# Design review: a minibinder for a cyanobacterial SPOR domain

A methionine sits beside an arginine in a short loop of the target, a SPOR domain-containing protein from Cyanophyceae. The neighbouring strands mix hydrophobic and basic side chains.

Target sequence: MTYSERLYPWAIIRLLPRMQRVVVGRYRNRSDAEGHLKALKRLMPDGKFVIIFDLPEPMNQEAEGSEE

Starting minibinder, 83 residues: GPSPAETLAELLRIVRRDRREAERRPIRSPLADEVFDDLDAALELLLEAIKTMSPAEQRRIARQARINYRFFRRLLAVLIAEQ

Computed backbone of the complex, before any changes:
Amino acid sequence: MTYSERLYPWAIIRLLPRMQRVVVGRYRNRSDAEGHLKALKRLMPDGKFVIIFDLPEPMNQEAEGSEE
Amino acid sequence: GPSPAETLAELLRIVRRDRREAERRPIRSPLADEVFDDLDAALELLLEAIKTMSPAEQRRIARQARINYRFFRRLLAVLIAEQ
Repeated sequence: MTYSERLYPWAIIRLLPRMQRVVVGRYRNRSDAEGHLKALKRLMPDGKFVIIFDLPEPMNQEAEGSEE
Repeated sequence: GPSPAETLAELLRIVRRDRREAERRPIRSPLADEVFDDLDAALELLLEAIKTMSPAEQRRIARQARINYRFFRRLLAVLIAEQ
């Protein structure tokens, strides 16, 4: 069940050792993800977090990735 | 097809090649450097660890490593492009 991934394509990922990662949260736009990332870094300063745009692509081959 | 060990070794070669290419850029991403460090260390560890595993475990480990590598390759591309 991944429909929420389509609606909230901005993900905060926590990077873990040994090529692991976990999704911390998903958001509709980048600015929401950035605000939550700031709070996460304050609470967990040793954590490695990244924001990525993570959208399923196989469903629509004519759709272009929009970065803006 | 490639053995589990050959798969892990190829991934490690790719990581090291991509790291050298990234190091040619005038500005470095500290987070990308950390990701390259983790990928290198993890793949080195897995190459050693599979020597004592069953063939089925070796295949599972190599498959998981390929999946995880795919995510990190995309992450690295993004991190490097933002510099």

All structures and changes in binding here are computed, not measured. Each variant makes substitutions in the baseline, the best binder so far.

## Helix 2 and its neighbours

The first variant carries Asp38→His in helix 2. The starting design has no reliable pose, so its contacts are unknown. Introduce this substitution and what you get is a predicted decline in binding. The pose stays unresolved, leaving no structural explanation.

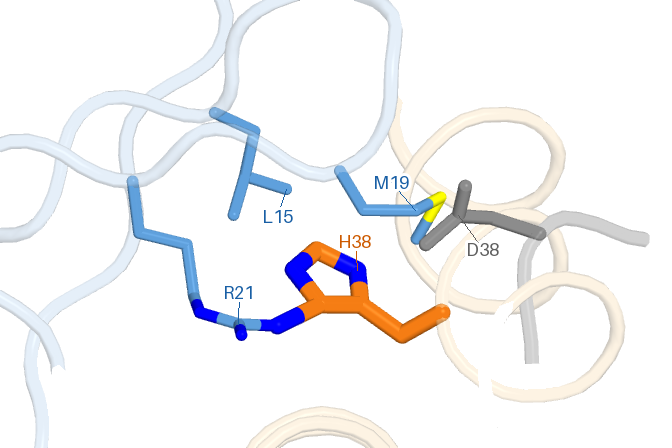
Asp38→His near target Leu15, Met19 and Arg21, with the old side chain gray, the new one orange and target residues blue. These views use one predicted model apiece and draw its polar contacts as dashes; the text counts only contacts that most of the models share.

Swap in Asp38→Pro with Glu82→Tyr in helix 3, and the design ends up a weaker predicted binder. Again no pose settles. Proline may disrupt helix 2, but its effect is not isolated.

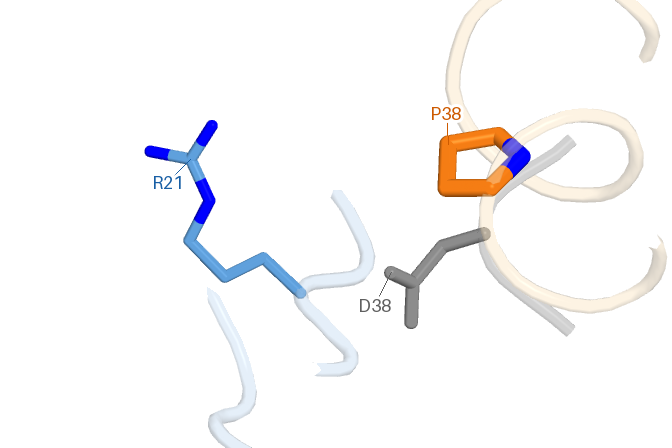
Asp38→Pro beside target Arg21.

Given Ala42→Val in helix 2 and Phe71→Asp in helix 3, the variant is expected to fall short of the baseline. There are no dependable contacts to say why.

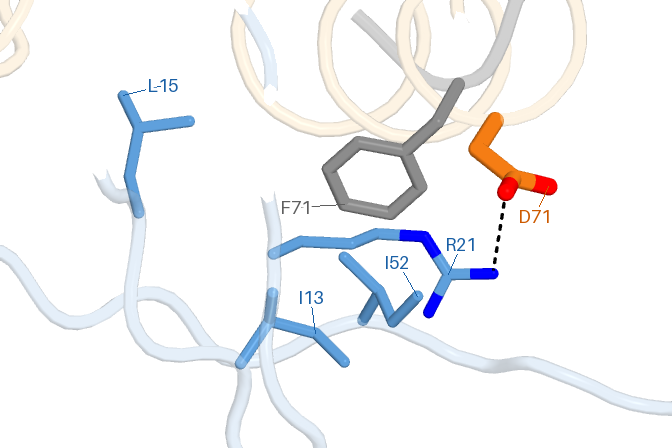
Phe71→Asp with target Ile13, Leu15, Arg21 and Ile52.

For Leu39→Met with Leu45→Glu, both in helix 2, we'd expect far stronger binding than the baseline's. A defined pose appears, with binder Met39 against target Met19 and binder Glu45 in a salt bridge with target Arg18. Flexible packing and charge pairing probably locate the helix on the loop, though their shares are unknown. Both substitutions carry forward.

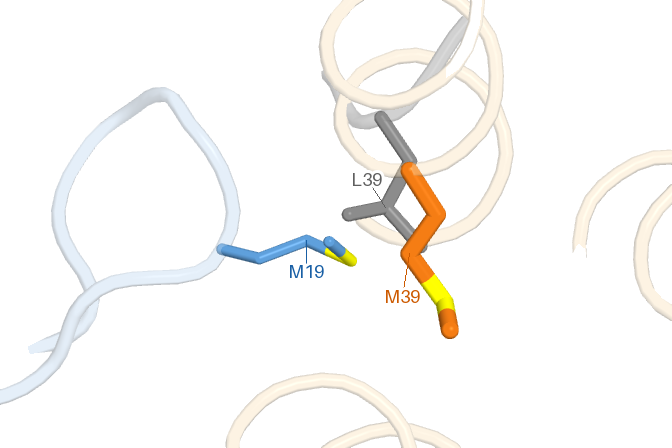
Leu39→Met beside target Met19.

## Around the methionine loop

Glu34→Arg alters a helix 2 salt bridge partner of target Lys48, while Phe72→Leu replaces a helix 3 ring lying against target Leu15, Met19, Gln20 and Arg21. Following both, predicted binding is sharply reduced, and the pose becomes uncertain. Repulsion between arginine and lysine is a plausible cause.

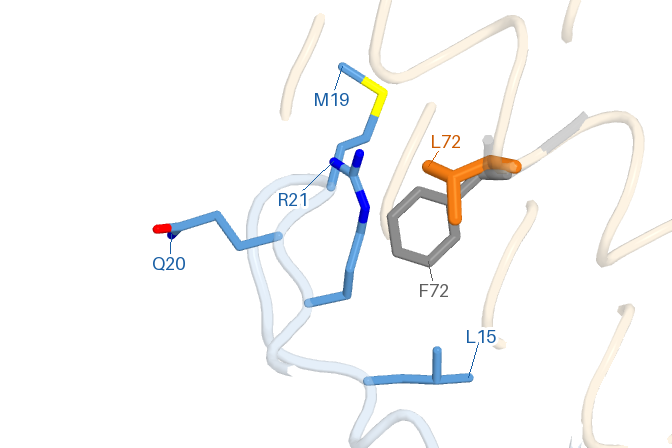
Phe72→Leu with target Leu15, Met19, Gln20 and Arg21.

Introduce Phe72→Leu instead with Thr7→Ile, at a helix 1 position without lasting target contact, and you get essentially no predicted shift. Leucine keeps only target Met19, but binder Leu31, Arg74 and Leu75 pick up target Leu15, Asp54 and Ile13 respectively, perhaps compensating. This points to Glu34→Arg as the previous variant's main liability. The baseline stays.

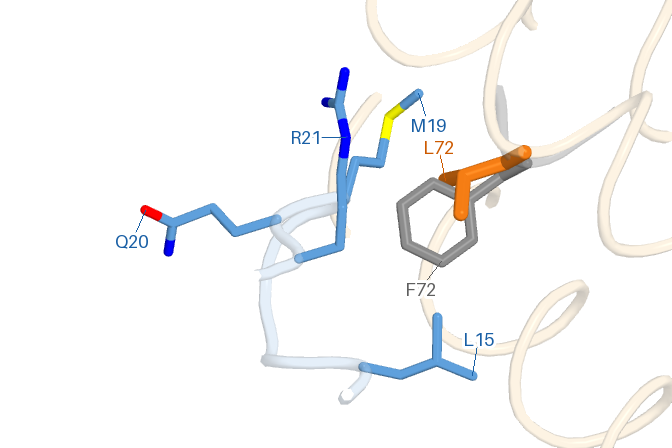
Phe72→Leu among target Leu15, Met19, Gln20 and Arg21.

Met39→Ala shortens a side chain touching target Met19, and Asp40→Glu changes a neighbour with no regular contact. Swap them in and the binder ends up weaker in prediction. Alanine still reaches that methionine, but despite gains elsewhere, binder Ala42 loses it and binder Leu75 leaves target Leu15. A longer side chain probably encloses the loop better.

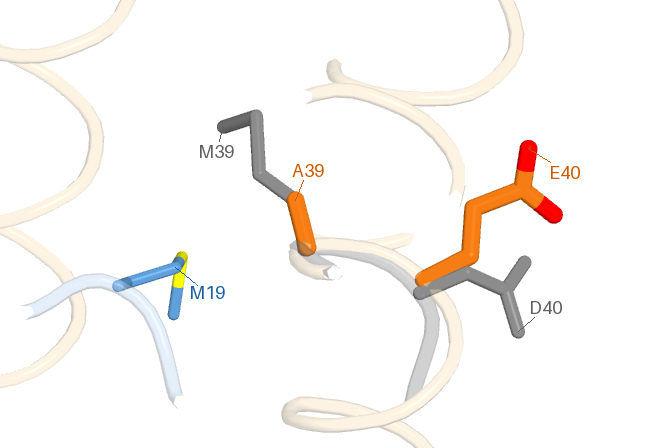
Met39→Ala and Asp40→Glu with target Met19.

Binder Asn68, in helix 3, rests on target Met19 and hydrogen-bonds to its backbone and to target Arg21. Given Asn68→Ile, the variant is expected to fall far short of the baseline. No clear pose remains, suggesting that a branched, nonpolar side chain fits this polar spot poorly.

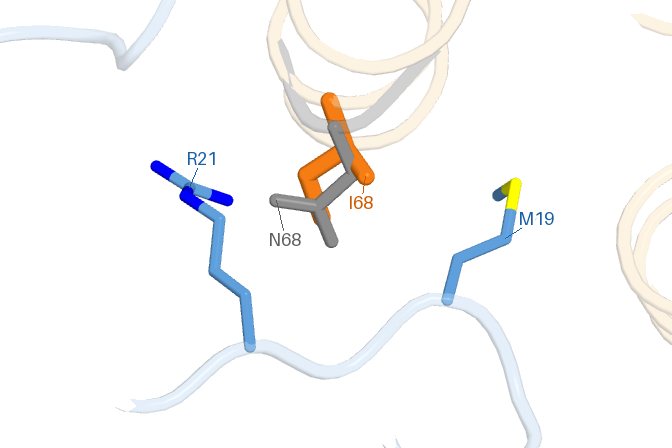
Asn68→Ile with target Met19 and Arg21.

Ala42→Gly removes a methyl group touching target Arg18 and Met19, and Phe72→Tyr adds a hydroxyl to the ring beside the same loop. For this variant, we'd expect much weaker binding. It cannot be placed reliably. Glycine may loosen the helix, or the hydroxyl may be costly to bury.

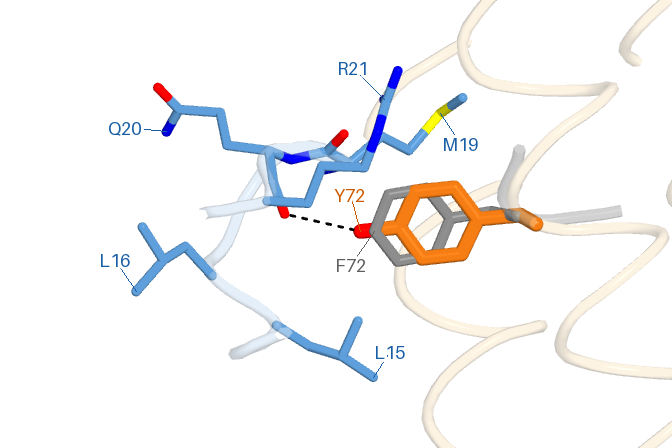
Phe72→Tyr with target Leu15, Met19, Gln20 and Arg21.

## The strands and the acidic tail

Binder Tyr69 only grazes target Met19, whereas binder Phe71 covers target Ile13, Arg21 and Ile52. Following Tyr69→Phe and Phe71→Ile, modelled binding is about unaltered. Phe69 still grazes the methionine, Ile71 keeps only the arginine, and binder Asn68 loses its contacts. New packing may offset this, as binder Leu75 meets target Ile52 and binder Val78 and Leu79 meet target Val50. Neither substitution is kept.

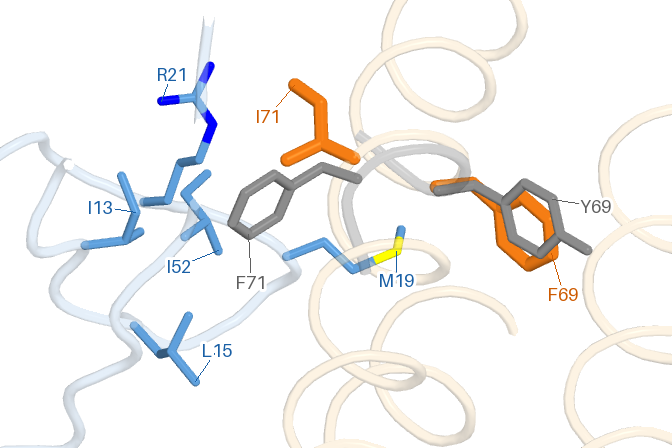
Phe71→Ile and Tyr69→Phe with target Ile13, Met19, Arg21 and Ile52.

Glu10→Arg in helix 1 and Arg66→His in helix 3 change residues with no persistent target contact. Introduce them and you get a predicted improvement. Arg10 lies against target Glu67, His66 stays uninvolved, and binder Leu31 gains target Leu15. A positive charge plausibly suits the target's acidic tail, although neither substitution is tested alone. Both enter the baseline.

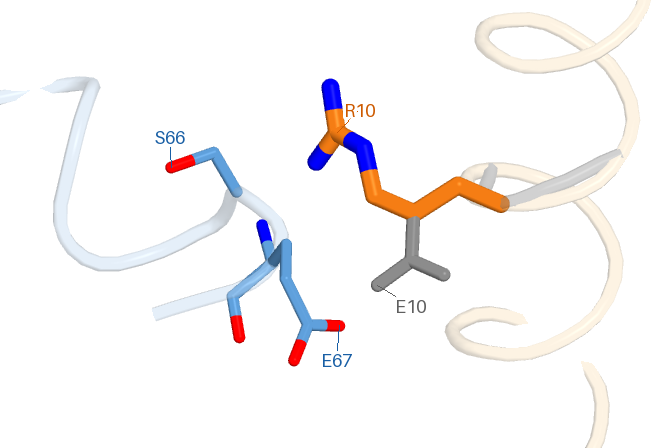
Glu10→Arg near target Ser66 and Glu67.

Phe72→Ser removes the ring beside the loop, and Leu75→Val trims a helix 3 residue touching target Leu15 and Val50. Swap in both and the design ends up a far weaker predicted binder. The pose moves, with Ser72 hydrogen-bonding to target Arg21 and Val75 adding target Ile13. These and other new contacts apparently cannot replace hydrophobic bulk at position 72.

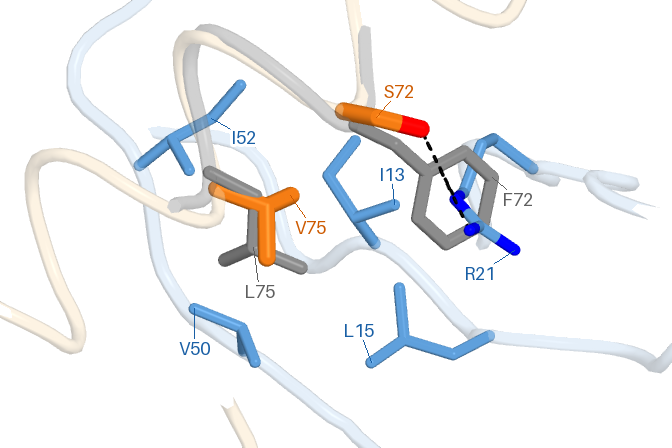
Leu75→Val and Phe72→Ser with target Ile13, Leu15, Arg21 and Val50.

Binder Leu31, in helix 2, nestles against target Leu15 and Lys48. Given Leu31→Lys, the variant is expected to fall well below the baseline. The pose is no longer defined, probably because a positive charge replaces hydrophobic packing next to a target lysine.

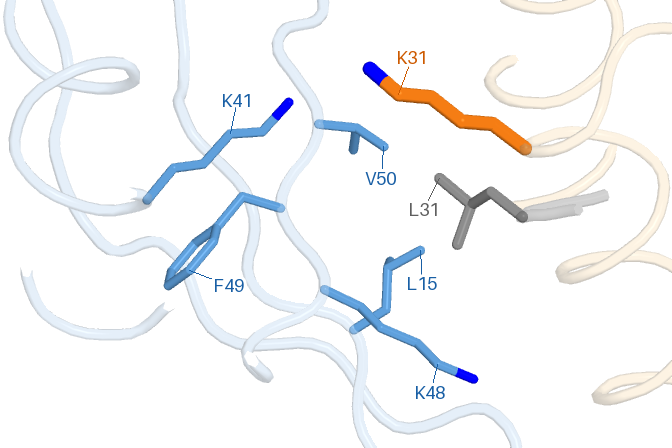
Leu31→Lys with target Leu15, Lys48 and Val50.

Binder Arg17, in helix 1, forms a salt bridge with target Glu68. For Arg17→Asp with Phe71→Ile, which again removes the ring spanning the strands, we'd expect weaker binding. Asp17 makes no stable contact, Ile71 retains only target Arg21, and the binder shifts, breaking its Asn68 hydrogen bond. Since Phe71→Ile is tolerated in the earlier pairing, the charge reversal is the likelier cause.

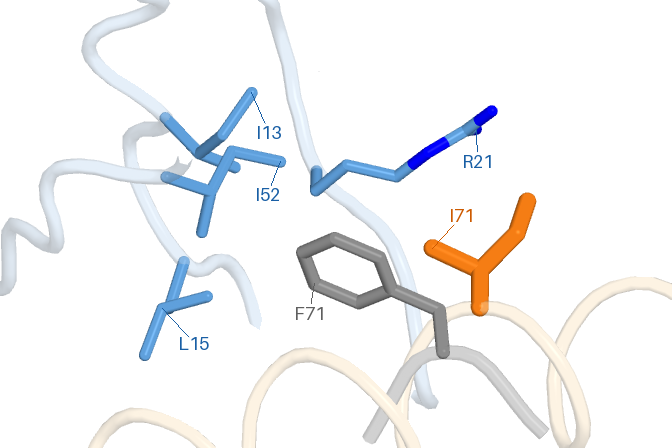
Phe71→Ile with target Ile13, Leu15, Arg21 and Ile52.

## Where the loop meets the strands

Asn68→His and Phe72→Leu alter binder residues that both contact target Met19 and Arg21. Following them, predicted binding is greatly reduced. In a shifted pose, each touches only the methionine. New salt bridges to target Asp54 and Arg30 seem insufficient to offset the looser hold around the loop.

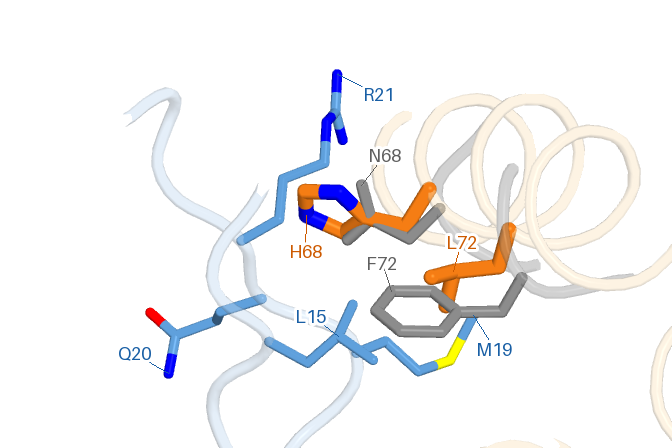
Phe72→Leu and Asn68→His with target Leu15, Met19, Gln20 and Arg21.

Binder Asp38 sits against target Pro17 and hydrogen-bonds to the backbone of target Arg18 and Met19, while binder Leu43 touches that methionine. Introduce Asp38→Tyr and Leu43→Tyr and you get a steep predicted decline, with no trustworthy pose. The rings may crowd the loop, and tyrosine is unlikely to reproduce aspartate's backbone bonds.

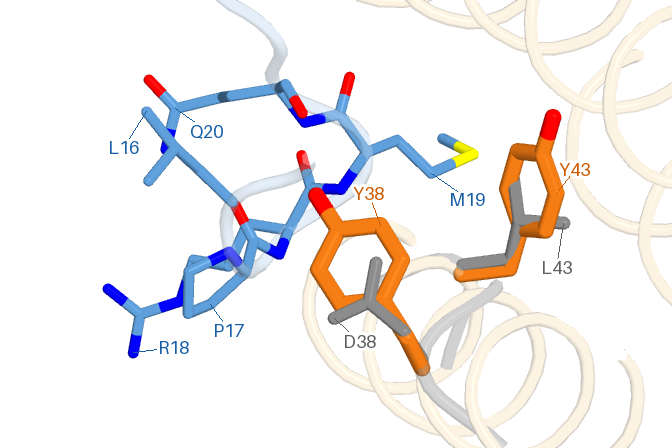
Asp38→Tyr and Leu43→Tyr with target Pro17, Arg18 and Met19.

Asp38→Leu replaces the same aspartate, now alongside Arg74→His at a helix 3 position that just brushes target Glu62. Swap these in and the binder ends up much weaker in prediction, its placement uncertain. Leucine's side chain cannot accept hydrogen bonds. Every variant replacing Asp38 fares worse, suggesting that the loop prefers a compact carboxylate.

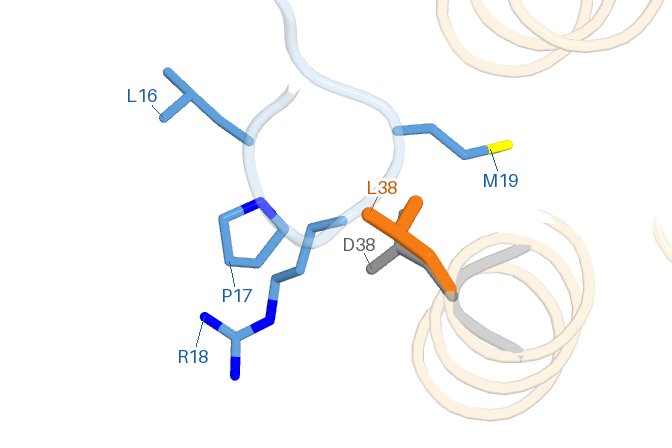
Asp38→Leu with target Leu16, Pro17, Arg18 and Met19.

Binder Arg73 has only a glancing contact with target Glu68. Given Arg73→Glu and Phe72→Leu at the loop-facing ring, the variant is expected to trail the baseline. Glu73 finds no steady partner and Leu72 keeps only target Met19. The binder moves, gaining some contacts but losing its Glu45 salt bridge to target Arg18. As leucine is tolerated earlier, added negative charge near the tail may be responsible.

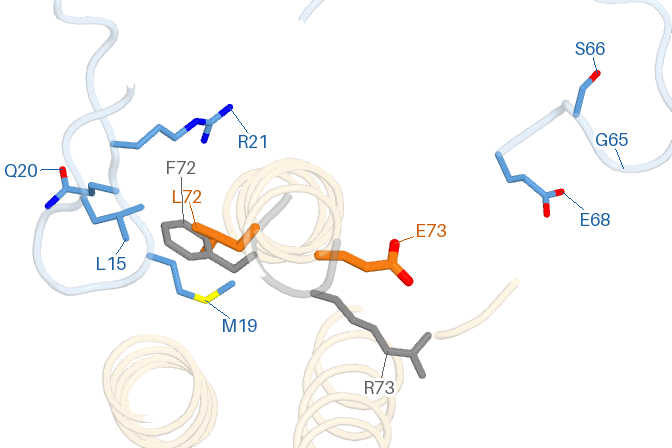
Phe72→Leu and Arg73→Glu with target Leu15, Met19, Arg21 and Glu68.

Binder Leu75 lies on target Leu15 and Val50. For Leu75→Val alone, we'd expect stronger binding than the baseline's. Valine keeps both contacts. Binder Arg74 gains a salt bridge to target Asp54 and a hydrogen bond to the backbone of target Phe53, while target Ile52 passes from binder Phe71 to Val78. The smaller side chain may let helix 3 settle closer. It is kept, and it implicates Phe72→Ser in the earlier pair's loss.

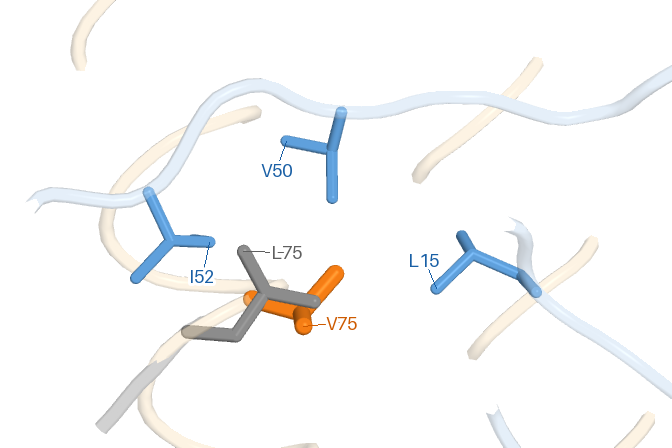
Leu75→Val with target Leu15, Val50 and Ile52.

## The whole interface

The best design combines Glu10→Arg, Leu39→Met, Leu45→Glu, Arg66→His and Leu75→Val. Its interface is confidently modelled, and it is predicted to bind far better than the start.

Final sequence: GPSPAETLARLLRIVRRDRREAERRPIRSPLADEVFDDMDAALEELLEAIKTMSPAEQRRIARQAHINYRFFRRVLAVLIAEQ

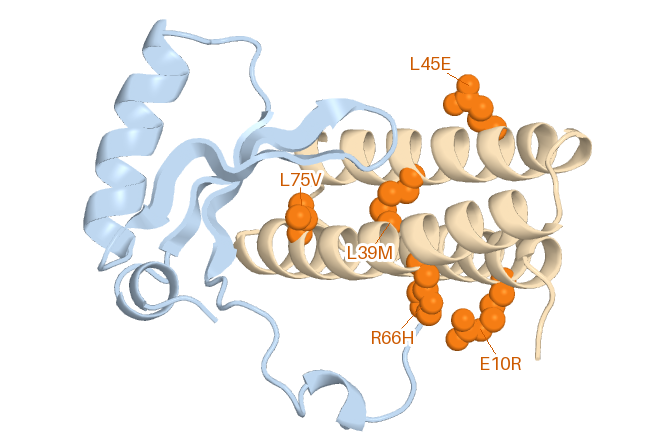
The final complex, with the target pale blue, the binder pale orange and side chains that differ from the start as orange spheres.

The predictions favor a binder that surrounds target Met19 with nonpolar side chains: Met39, Ala42, Leu43 and Phe72. Polar binder residues complete the hold, with Asp38 bonding to the loop backbone, Glu45 to target Arg18 and Asn68 to target Arg21. Along the strands, they favor hydrophobic binder Leu31 and Phe71, a compact Val75, and an acidic Glu34 opposite target Lys48. The target's acidic tail appears to prefer arginines, as at binder positions 10, 17 and 73.

Isoleucine at binder position 71 and leucine at 72 are tolerated only in some combinations. The clearest things to avoid are lysine at 31, isoleucine at 68 and replacing Asp38. Paired substitutions also argue, less directly, against a positive charge at 34, shrinking 39 or 42, hydroxyl-bearing side chains at 72, and acidic residues facing the tail.